# A nanobody against a Fusarium NmrA-like protein

The target is an NmrA-like domain-containing protein from Fusarium.

Target sequence: MAISSAGPAVPKVEVDEVTGEDILTWRVPLTRDGAAVHVALDDCGFYVRWLFENPQEADGRDLEVAIEHVHYHDLAKAFEQVTGRKARFIDVNFETYWREGSLAETADRPVGVAADASDSANMTIKQNFTGWWNIWRASGYNKGVIQRDYDLLDRIFPGRIRTAEQFLRRIDQEERKRGSTLWDKMVANKPILKVQEDGFTSVRDL

Starting nanobody, numbered sequentially along the chain: EVQLVESGGGLVQAGGSLRLSCVASGIDSGLNYMAWYRQPPGNERDWVATIYFGRLTYADSVKGRFTVSRDNAKNTLYLQMNSLEPEDTATYYCWDFLHFIWGQGTLVTVSS

Structure prediction before any mutation:
């Protein structure tokens, strides 16, 4: 695949009907109060090194990493602050998401390779990501079904990225070293953020 | 078509233990995105614990006391509740994030 995979949370550039300006739009079923955990992959190397250097503290520990629980209204605001370009979050229901969203064309395909094609646990993309979005809808403010111990992460790595804005600024800085920008990367539909499934971004899973 | 049936509730003294079961029928996708909620008398449903993609999360009020497990061969989700407190008194429900269904609930009463 020379094509970046369309993720569940990939925004699209739309045109504002009133101003004619480009506006980067997340049309996803997160709700106003939902939040998704995002991971800064560059920070993961620090946590892996810390586990090697601190084996007694690390033994038996499943270190769950994150930047923050990101509400997508705040993600859009952070994008605007870093780039000076317009962005928005539009909450949509699942009917609209599976009709018009980035994964709609592949919705009926299996998520992955099952050991047995008749395995009843083999979910479609639609089934898996409907459940996945519902997890994040129930996780706002670090008070729901997915929680993180941000005080622990702060103690382990005081220099960690703590906000969506800090993360986007770092990406923009790295892109500018390559003669590009955060905006250019987003409109090329390249993945910038990984939305964390719990344990997927655990150091043990890296 | 998909149904969830909770059982195992009852009266238990503070400090005691109880194991709840949620039997799922009509499920062909496994128990991949499931939760336990509880509704204390006169209050709204509160989240208790979730299993998703093989991972477990718990509300702060139950961490270290409650454990979720599942048996996919029996299509059953379990909630092991230890060191019960009177504040744990509630009707307990299982929830399926994939099919958007609740069970009927099972009442747990913790006496002091």
């Amino acid at each position: 695949m020379a094509i970046s995979s369309a993720g569940p949370a990939v925004p699209k550039v739309e045109v504002d009907e009133v101003t004619g300006e480009d506006i980067l739009t997340w049309r996803v079923p997160l709700t106003r109060d939902g939040a998704a955990v995002h991971v800064a992959l560059d920070d993961c190397g620090f946590y892996v090194r810390w586990l090697f250097e601190n084996p007694q503290e690390a033994d038996g520990r499943d270190l769950e990493v994150a930047i923050e629980h990101v509400h997508y209204h705040d993600l859009a605001k952070a994008f605007e602050q870093v780039t000076g370009r317009k962005a928005r979050f539009i909450d949509v229901n699942f009917e609209t998401y599976w009709r018009e969203g980035s994964l709609a064309e592949t919705a009926d395909r299996p998520v992955g390779v099952a050991a047995d094609a008749s395995d009843s646990a083999n979910m479609t993309i639609k089934q898996n990501f409907t459940g996945w979005w519902n997890i994040w809808r129930a996780s706002g403010y670090n008070k729901g079904v997915i929680q993180r111990d941000y005080d622990l992460l702060d103690r382990i790595f005081p220099g960690r990225i703590r906000t969506a804005e800090q993360f986007l600024r770092r990406i923009d800085q790295e892109e500018r070293k390559r003669g590009s920008t955060l905006w250019d990367k987003m409109v090329a539909n390249k993945p910038i953020l990984k939305v964390q499934e719990d344990g997927f971004t655990s150091v043990r899973d890296l | 078509e998909v149904q969830l049936v909770e059982s195992g509730g009852g009266l238990v003294q503070a400090g005691g233990s109880l194991r709840l079961s949620c039997v799922a029928s009509g499920i062909d996708s496994g128990l991949n995105y499931m939760a336990w909620y509880r509704q204390p008398p006169g209050n709204e449903r509160d989240w208790v614990a979730t299993i998703y993609f093989g991972r477990l999360t718990y509300a702060d009020s139950v961490k270290g006391r409650f454990t979720v497990s599942r048996d996919n061969a029996k299509n059953t989700l379990y909630l092991q509740m230890n060191s019960l407190e009177p504040e744990d008194t509630a009707t307990y429900y299982c929830w399926d994030f994939l099919h958007f269904i609740w069970g009927q609930g099972t009442l747990v009463t913790v006496s002091s």

All structures and binding effects described here are computed predictions, not measurements.

## The CDR loops and the target's Gln127–Ala138 helix

The first variant, Asp28Thr with Tyr33Phe, is a poorer predicted binder than the starting design. In CDR1, Asp28 only grazes the target, but Tyr33 lies against the target's Met123, Asn128, Gly131, Trp132 and Ile135, hydrogen bonding to the backbone and side chain of Asn128. Phenylalanine lacks the hydroxyl for that, a plausible cost, though the variant cannot be placed reliably on the target.

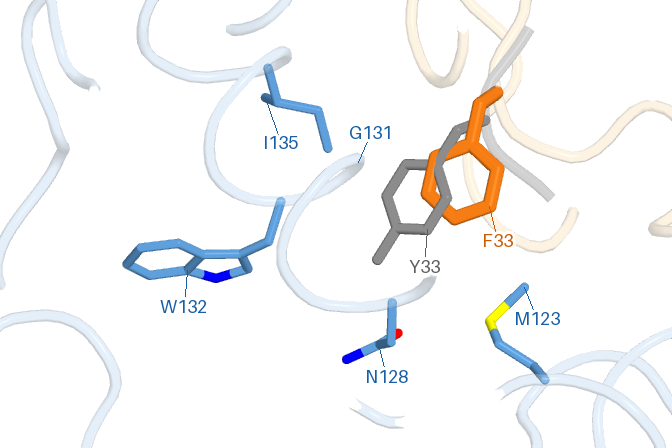
Tyr33Phe beside target Met123, Asn128 and Trp132, with the old side chain gray, the new one orange and target residues blue. These views use one predicted model apiece and draw its polar contacts as dashes; some don't hold up in repeat predictions, and the text doesn't count them.

Tyr52Arg with Arg55Ser, both in CDR2, is predicted to bind more weakly. Tyr52 covers the target's Ile135, Ile146 and Asp198, while Arg55 forms a salt bridge with its Asp205. A charge facing two isoleucines could hurt, as could losing the bridge, but the new binding mode is uncertain.

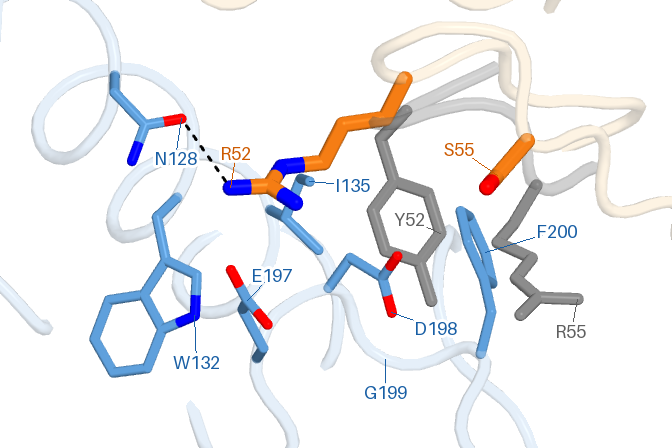
Tyr52Arg and Arg55Ser near target Ile135, Glu197 and Asp198.

In CDR3, Phe97Pro with Phe100Trp underperforms in silico. Phe97 touches the target's Asn134 and Ile135 and makes a backbone hydrogen bond to Asn134; Phe100 rests on the target's Phe94 and Asn134. Proline restricts the backbone and removes its NH, and tryptophan adds bulk. No dependable complex emerges to show which matters.

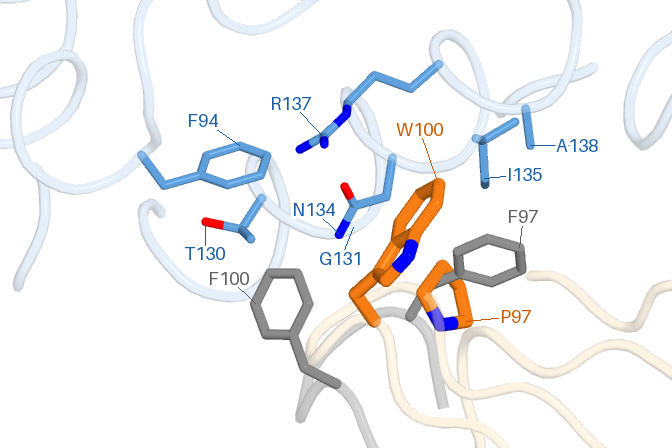
Phe97Pro and Phe100Trp near target Phe94, Asn134 and Ile135.

## Binder position 53 and the CDR3 side chains

Phe53Tyr alone is expected to reduce affinity. This CDR2 ring only brushes the target's Asn128, and the variant's placement is unresolved, so the contacts do not explain the cost of adding a hydroxyl.

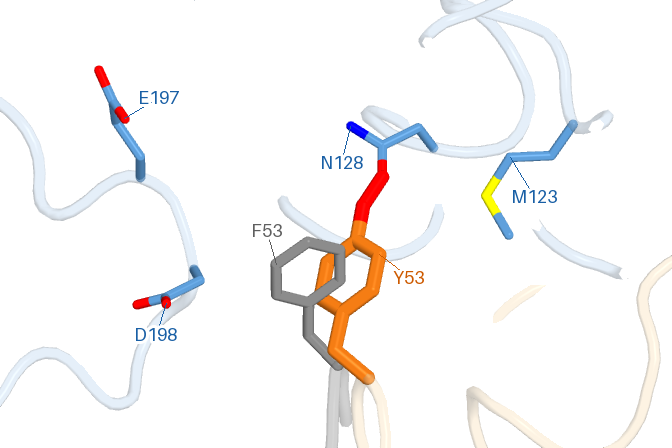
Phe53Tyr near target Met123 and Asn128.

Pairing Phe53Leu with Phe100Tyr gives a poorer predicted binder. One change removes a peripheral ring, and the other makes the ring beside the target's Phe94 and Asn134 more polar. The modelled complex is too uncertain to separate their effects.

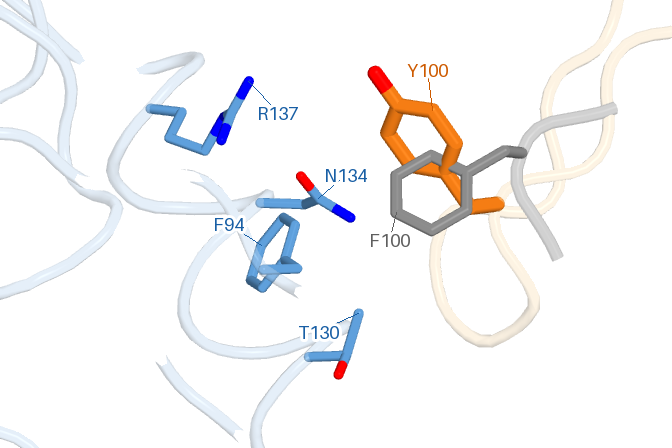
Phe100Tyr near target Phe94 and Asn134.

Phe53Tyr with Phe97Asp also underperforms in silico, again without a settled binding mode. A carboxylate next to the target's Ile135 would probably be costly to bury, but Phe53Tyr is already unfavorable in this background, so aspartate cannot take the blame alone.

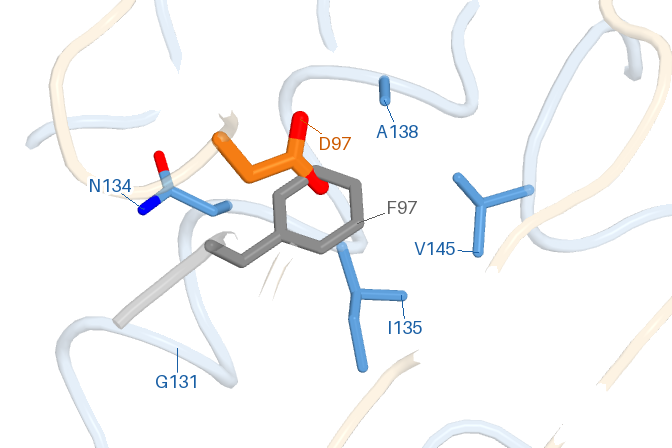
Phe97Asp near target Asn134, Ile135 and Val145.

## CDR1 and CDR3 along the helix

Tyr33Gly with Arg55Ser is predicted to bind more weakly. Glycine removes the whole side chain that sits against the target's helix, and serine gives up the salt bridge to target Asp205. Either loss could be why the nanobody finds no convincing position.

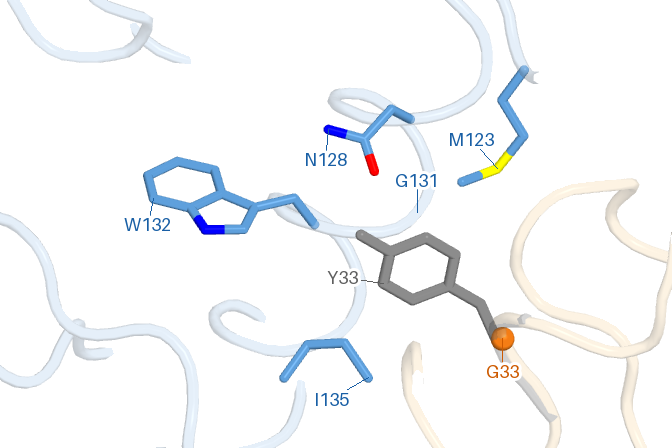
Tyr33Gly, with the variant laid onto the earlier design's pose, near target Asn128, Gly131 and Trp132.

Ser29Asn, in CDR1, is expected to reduce affinity. Ser29 makes only glancing contact with the target's Ala121, Met123 and Gln127. The variant's geometry is unreliable, and these contacts offer no clear explanation.

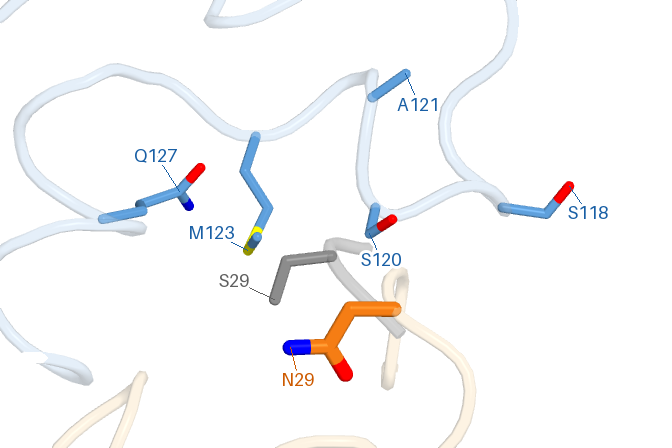
Ser29Asn near target Ala121, Met123 and Gln127.

Phe97Leu is a far better predicted binder and replaces the starting design as the running best. Leucine keeps the backbone hydrogen bond to the target's Asn134, while its side chain meets Val145 instead of Asn134 and Ile135. Elsewhere, binder Asp28 gains a hydrogen bond to target Gln127, and the framework's Tyr37 and Trp47 reach target Val145 and Gln147, respectively. Binder Thr57 loses its bond to the Val145 backbone. Such scattered effects from one change suggest that the smaller hydrophobic side chain lets the whole nanobody seat more snugly.

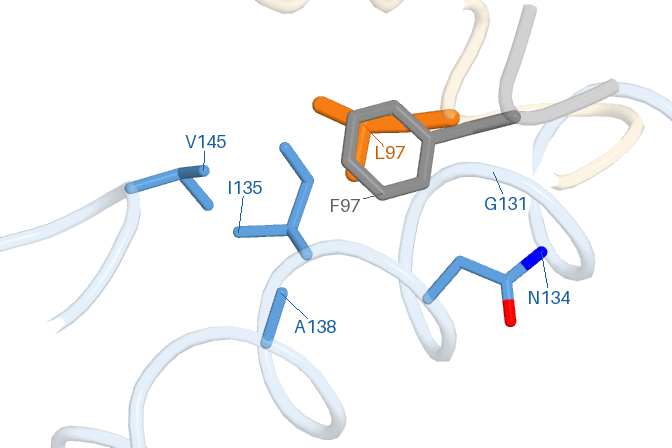
Phe97Leu near target Asn134, Ile135 and Val145.

Phe53Tyr with His99Tyr outperforms the running best in silico, and both changes are carried forward. Where Phe53 skims the target's Asn128 and Gly199, Tyr53 settles against Met123. In CDR3, His99 has no steady contact, and Tyr99 just reaches target Gln127. Since Phe53Tyr alone was unfavorable earlier, the gain may come from Tyr99 or depend on the Leu97 background.

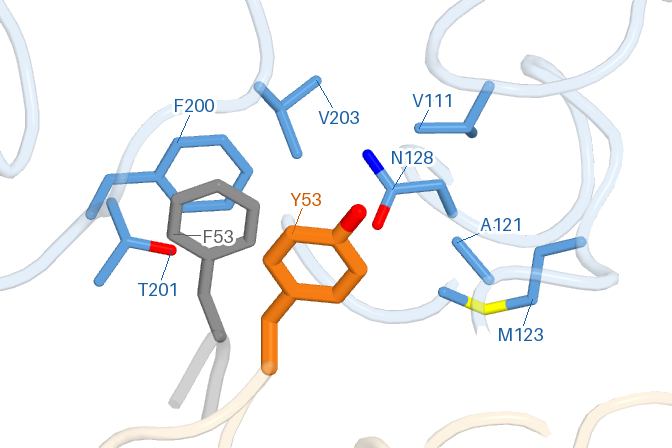
Phe53Tyr near target Met123 and Asn128.

## CDR2 and the target's Ile135–Ile146 surface

With Tyr33Phe and Tyr52Phe together, the nanobody is predicted to bind more weakly. Phe33 keeps most of the tyrosine's packing but loses the target's Trp132 and the hydrogen bonds to Asn128. Phe52 holds target Ile135 and trades Ile146 for Glu197. Binder Tyr53 picks up a bond to Asn128, while binder Thr57 loses one it has formed to target Glu64, and binder Asp60 moves away from the like charge of target Asp149. The lost bonds at position 33 are a likely cost, though neither change is isolated.

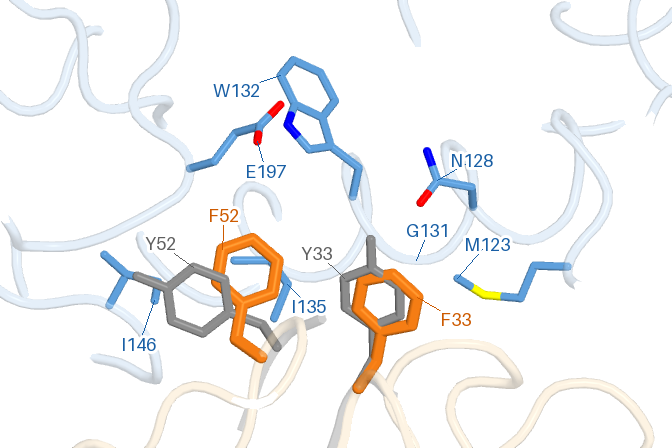
Tyr33Phe and Tyr52Phe near target Asn128, Trp132, Ile135 and Ile146.

Tyr53Lys with Leu97Phe is a far poorer predicted binder. Lysine replaces the ring against the target's Met123 with a flexible, charged chain, and phenylalanine undoes the earlier gain at position 97. That reversal may explain much of the drop, but there is no trustworthy complex to inspect.

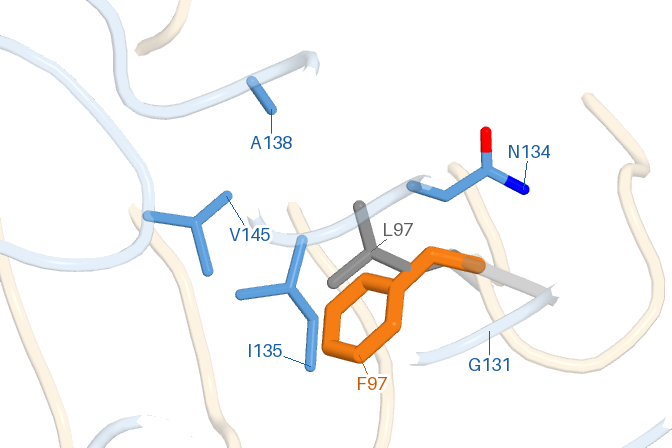
Leu97Phe near target Asn134, Ile135 and Val145.

Tyr52Thr with Trp95Arg is expected to reduce affinity sharply. Threonine still touches the target's Ile135 but not Ile146. In CDR3, Trp95 covers target Ala138 and Val145, whereas arginine hardly reaches Ala138. The nanobody shifts: its Tyr37 and Thr50 let go of Val145, and its Thr57 of target Glu64. New contacts, a salt bridge from binder Arg55 to Glu64 and packing of binder Phe100 against target Arg137, apparently cannot replace the lost nonpolar surface.

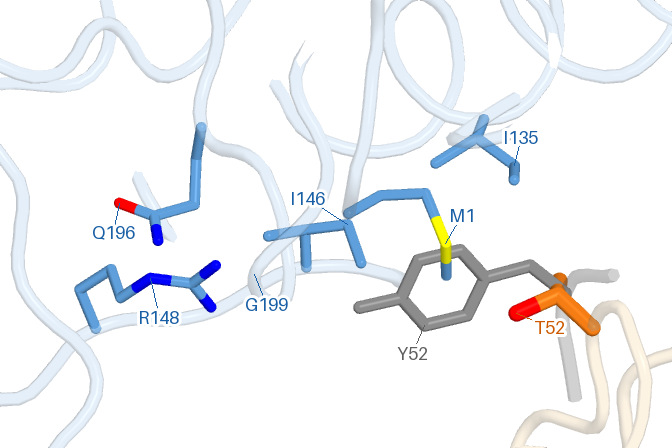
Tyr52Thr near target Ile135 and Ile146.

Tyr52Trp with Phe100Leu is predicted to bind more tightly and becomes the running best. The indole keeps the target's Ile135 and Ile146 and extends to Trp136, plausibly covering this hydrophobic patch more fully. Leu100 touches target Asn134, as phenylalanine does. Nearby, binder Leu97 moves from target Val145 to Asn134, and binder Leu98 gains target Gly131. This variant alone cannot divide the credit.

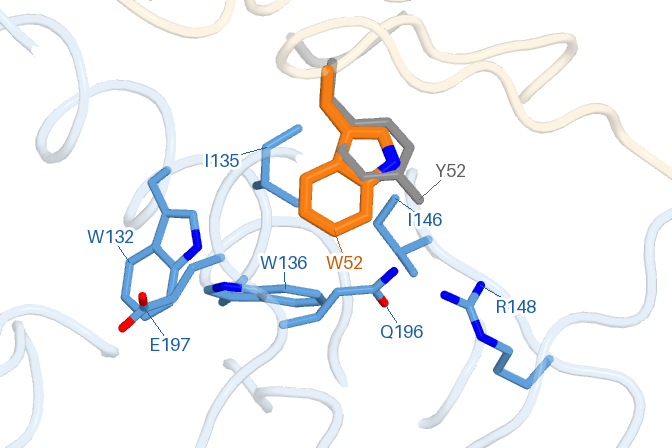
Tyr52Trp near target Ile135, Trp136 and Ile146.

## Around the target's Met123 and Asn134

Tyr33Glu with Leu100Trp underperforms heavily in silico, and its position on the target is in doubt. Glutamate brings a charge to the largely nonpolar site around target Met123, Trp132 and Ile135, while tryptophan may crowd target Asn134. Either could be responsible.

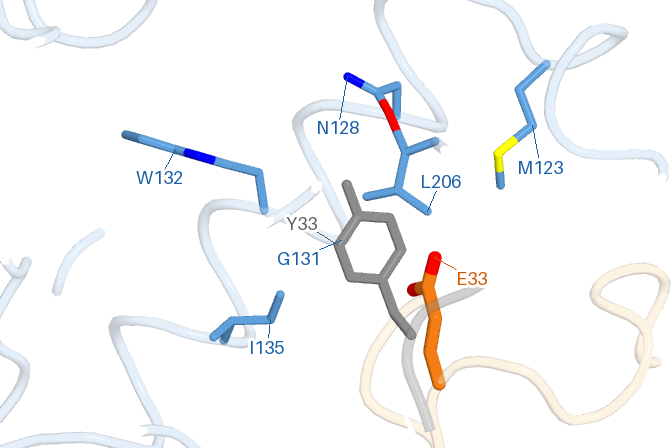
Tyr33Glu near target Met123, Asn128, Trp132 and Ile135.

Leu100Phe alone gives a poorer predicted binder, which isolates a benefit of leucine in this background. Both side chains touch the target's Asn134, so the contacts do not explain the difference; the smaller one may simply fit better.

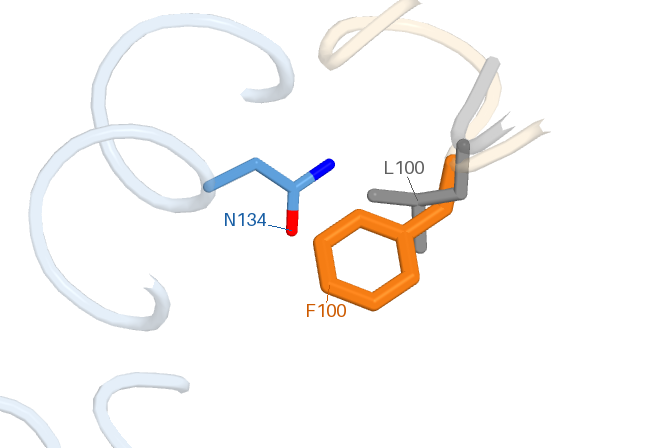
Leu100Phe beside target Asn134.

Tyr53Phe leaves predicted binding about the same, and the running best keeps its tyrosine. Phenylalanine retains the target's Met123 and adds Val111. The hydroxyl therefore seems dispensable here, hinting that Tyr99 contributed to the earlier paired gain.

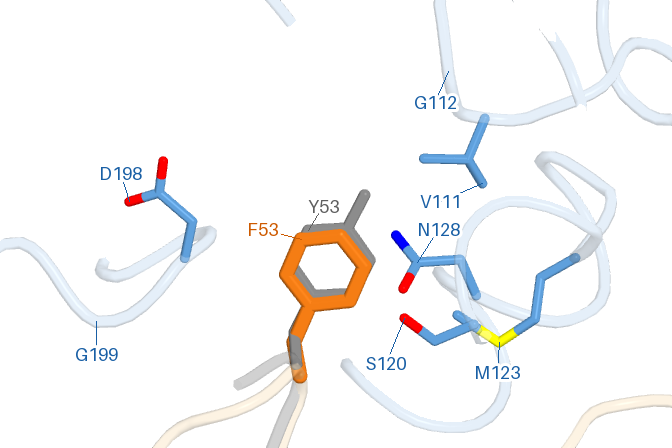
Tyr53Phe near target Val111 and Met123.

## The complex and what the target wants

The best design overall carries Tyr52Trp, Phe53Tyr, Phe97Leu, His99Tyr and Phe100Leu. It is a far better predicted binder than the start, with a confidently modelled interface.

Final nanobody: EVQLVESGGGLVQAGGSLRLSCVASGIDSGLNYMAWYRQPPGNERDWVATIWYGRLTYADSVKGRFTVSRDNAKNTLYLQMNSLEPEDTATYYCWDLLYLIWGQGTLVTVSS

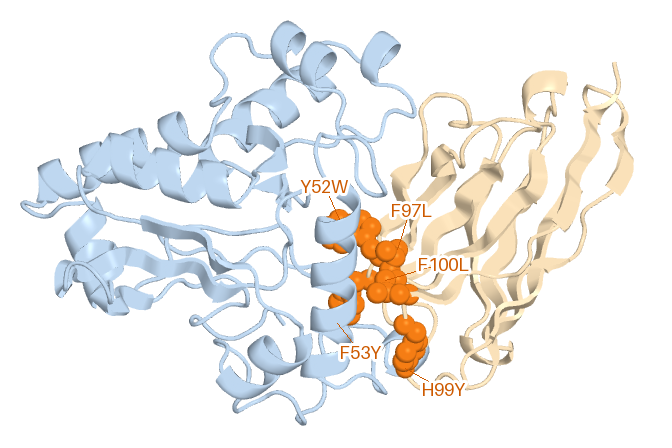
The whole final complex, with the target pale blue, the binder pale orange and the side chains that differ from the start as orange spheres.

Along the target's helix, the predictions favor tyrosine at binder position 33, offering both a ring for packing and hydrogen bonds to Asn128. Every variant replacing it fares worse, though always alongside another change. In CDR3 they favor leucine over phenylalanine at 97 and 100, with the backbone bond from 97 to target Asn134 preserved and Leu98 lying against the helix. Tyr99 is retained, although its role is unclear.

On the neighboring hydrophobic surface, the favored design uses large aromatics: Trp52 against the target's Ile135, Trp136 and Ile146, and Trp95 against its Ala138 and Val145. Binder Tyr37, Trp47 and Thr50 also gather around Val145. At position 53, either tyrosine or phenylalanine serves against target Met123. Binder Asp28 and Thr57 add hydrogen bonds to target Gln127 and Glu64, while binder Asp60 remains near the like charge of target Asp149.

The predictions argue against added bulk at 97 and 100 and against asparagine at 29. More tentatively, because the evidence comes from paired changes, they disfavor proline at 97, very small side chains at 33 or 52, serine in place of Arg55, and charges at 33, 52, 53, 95 or 97.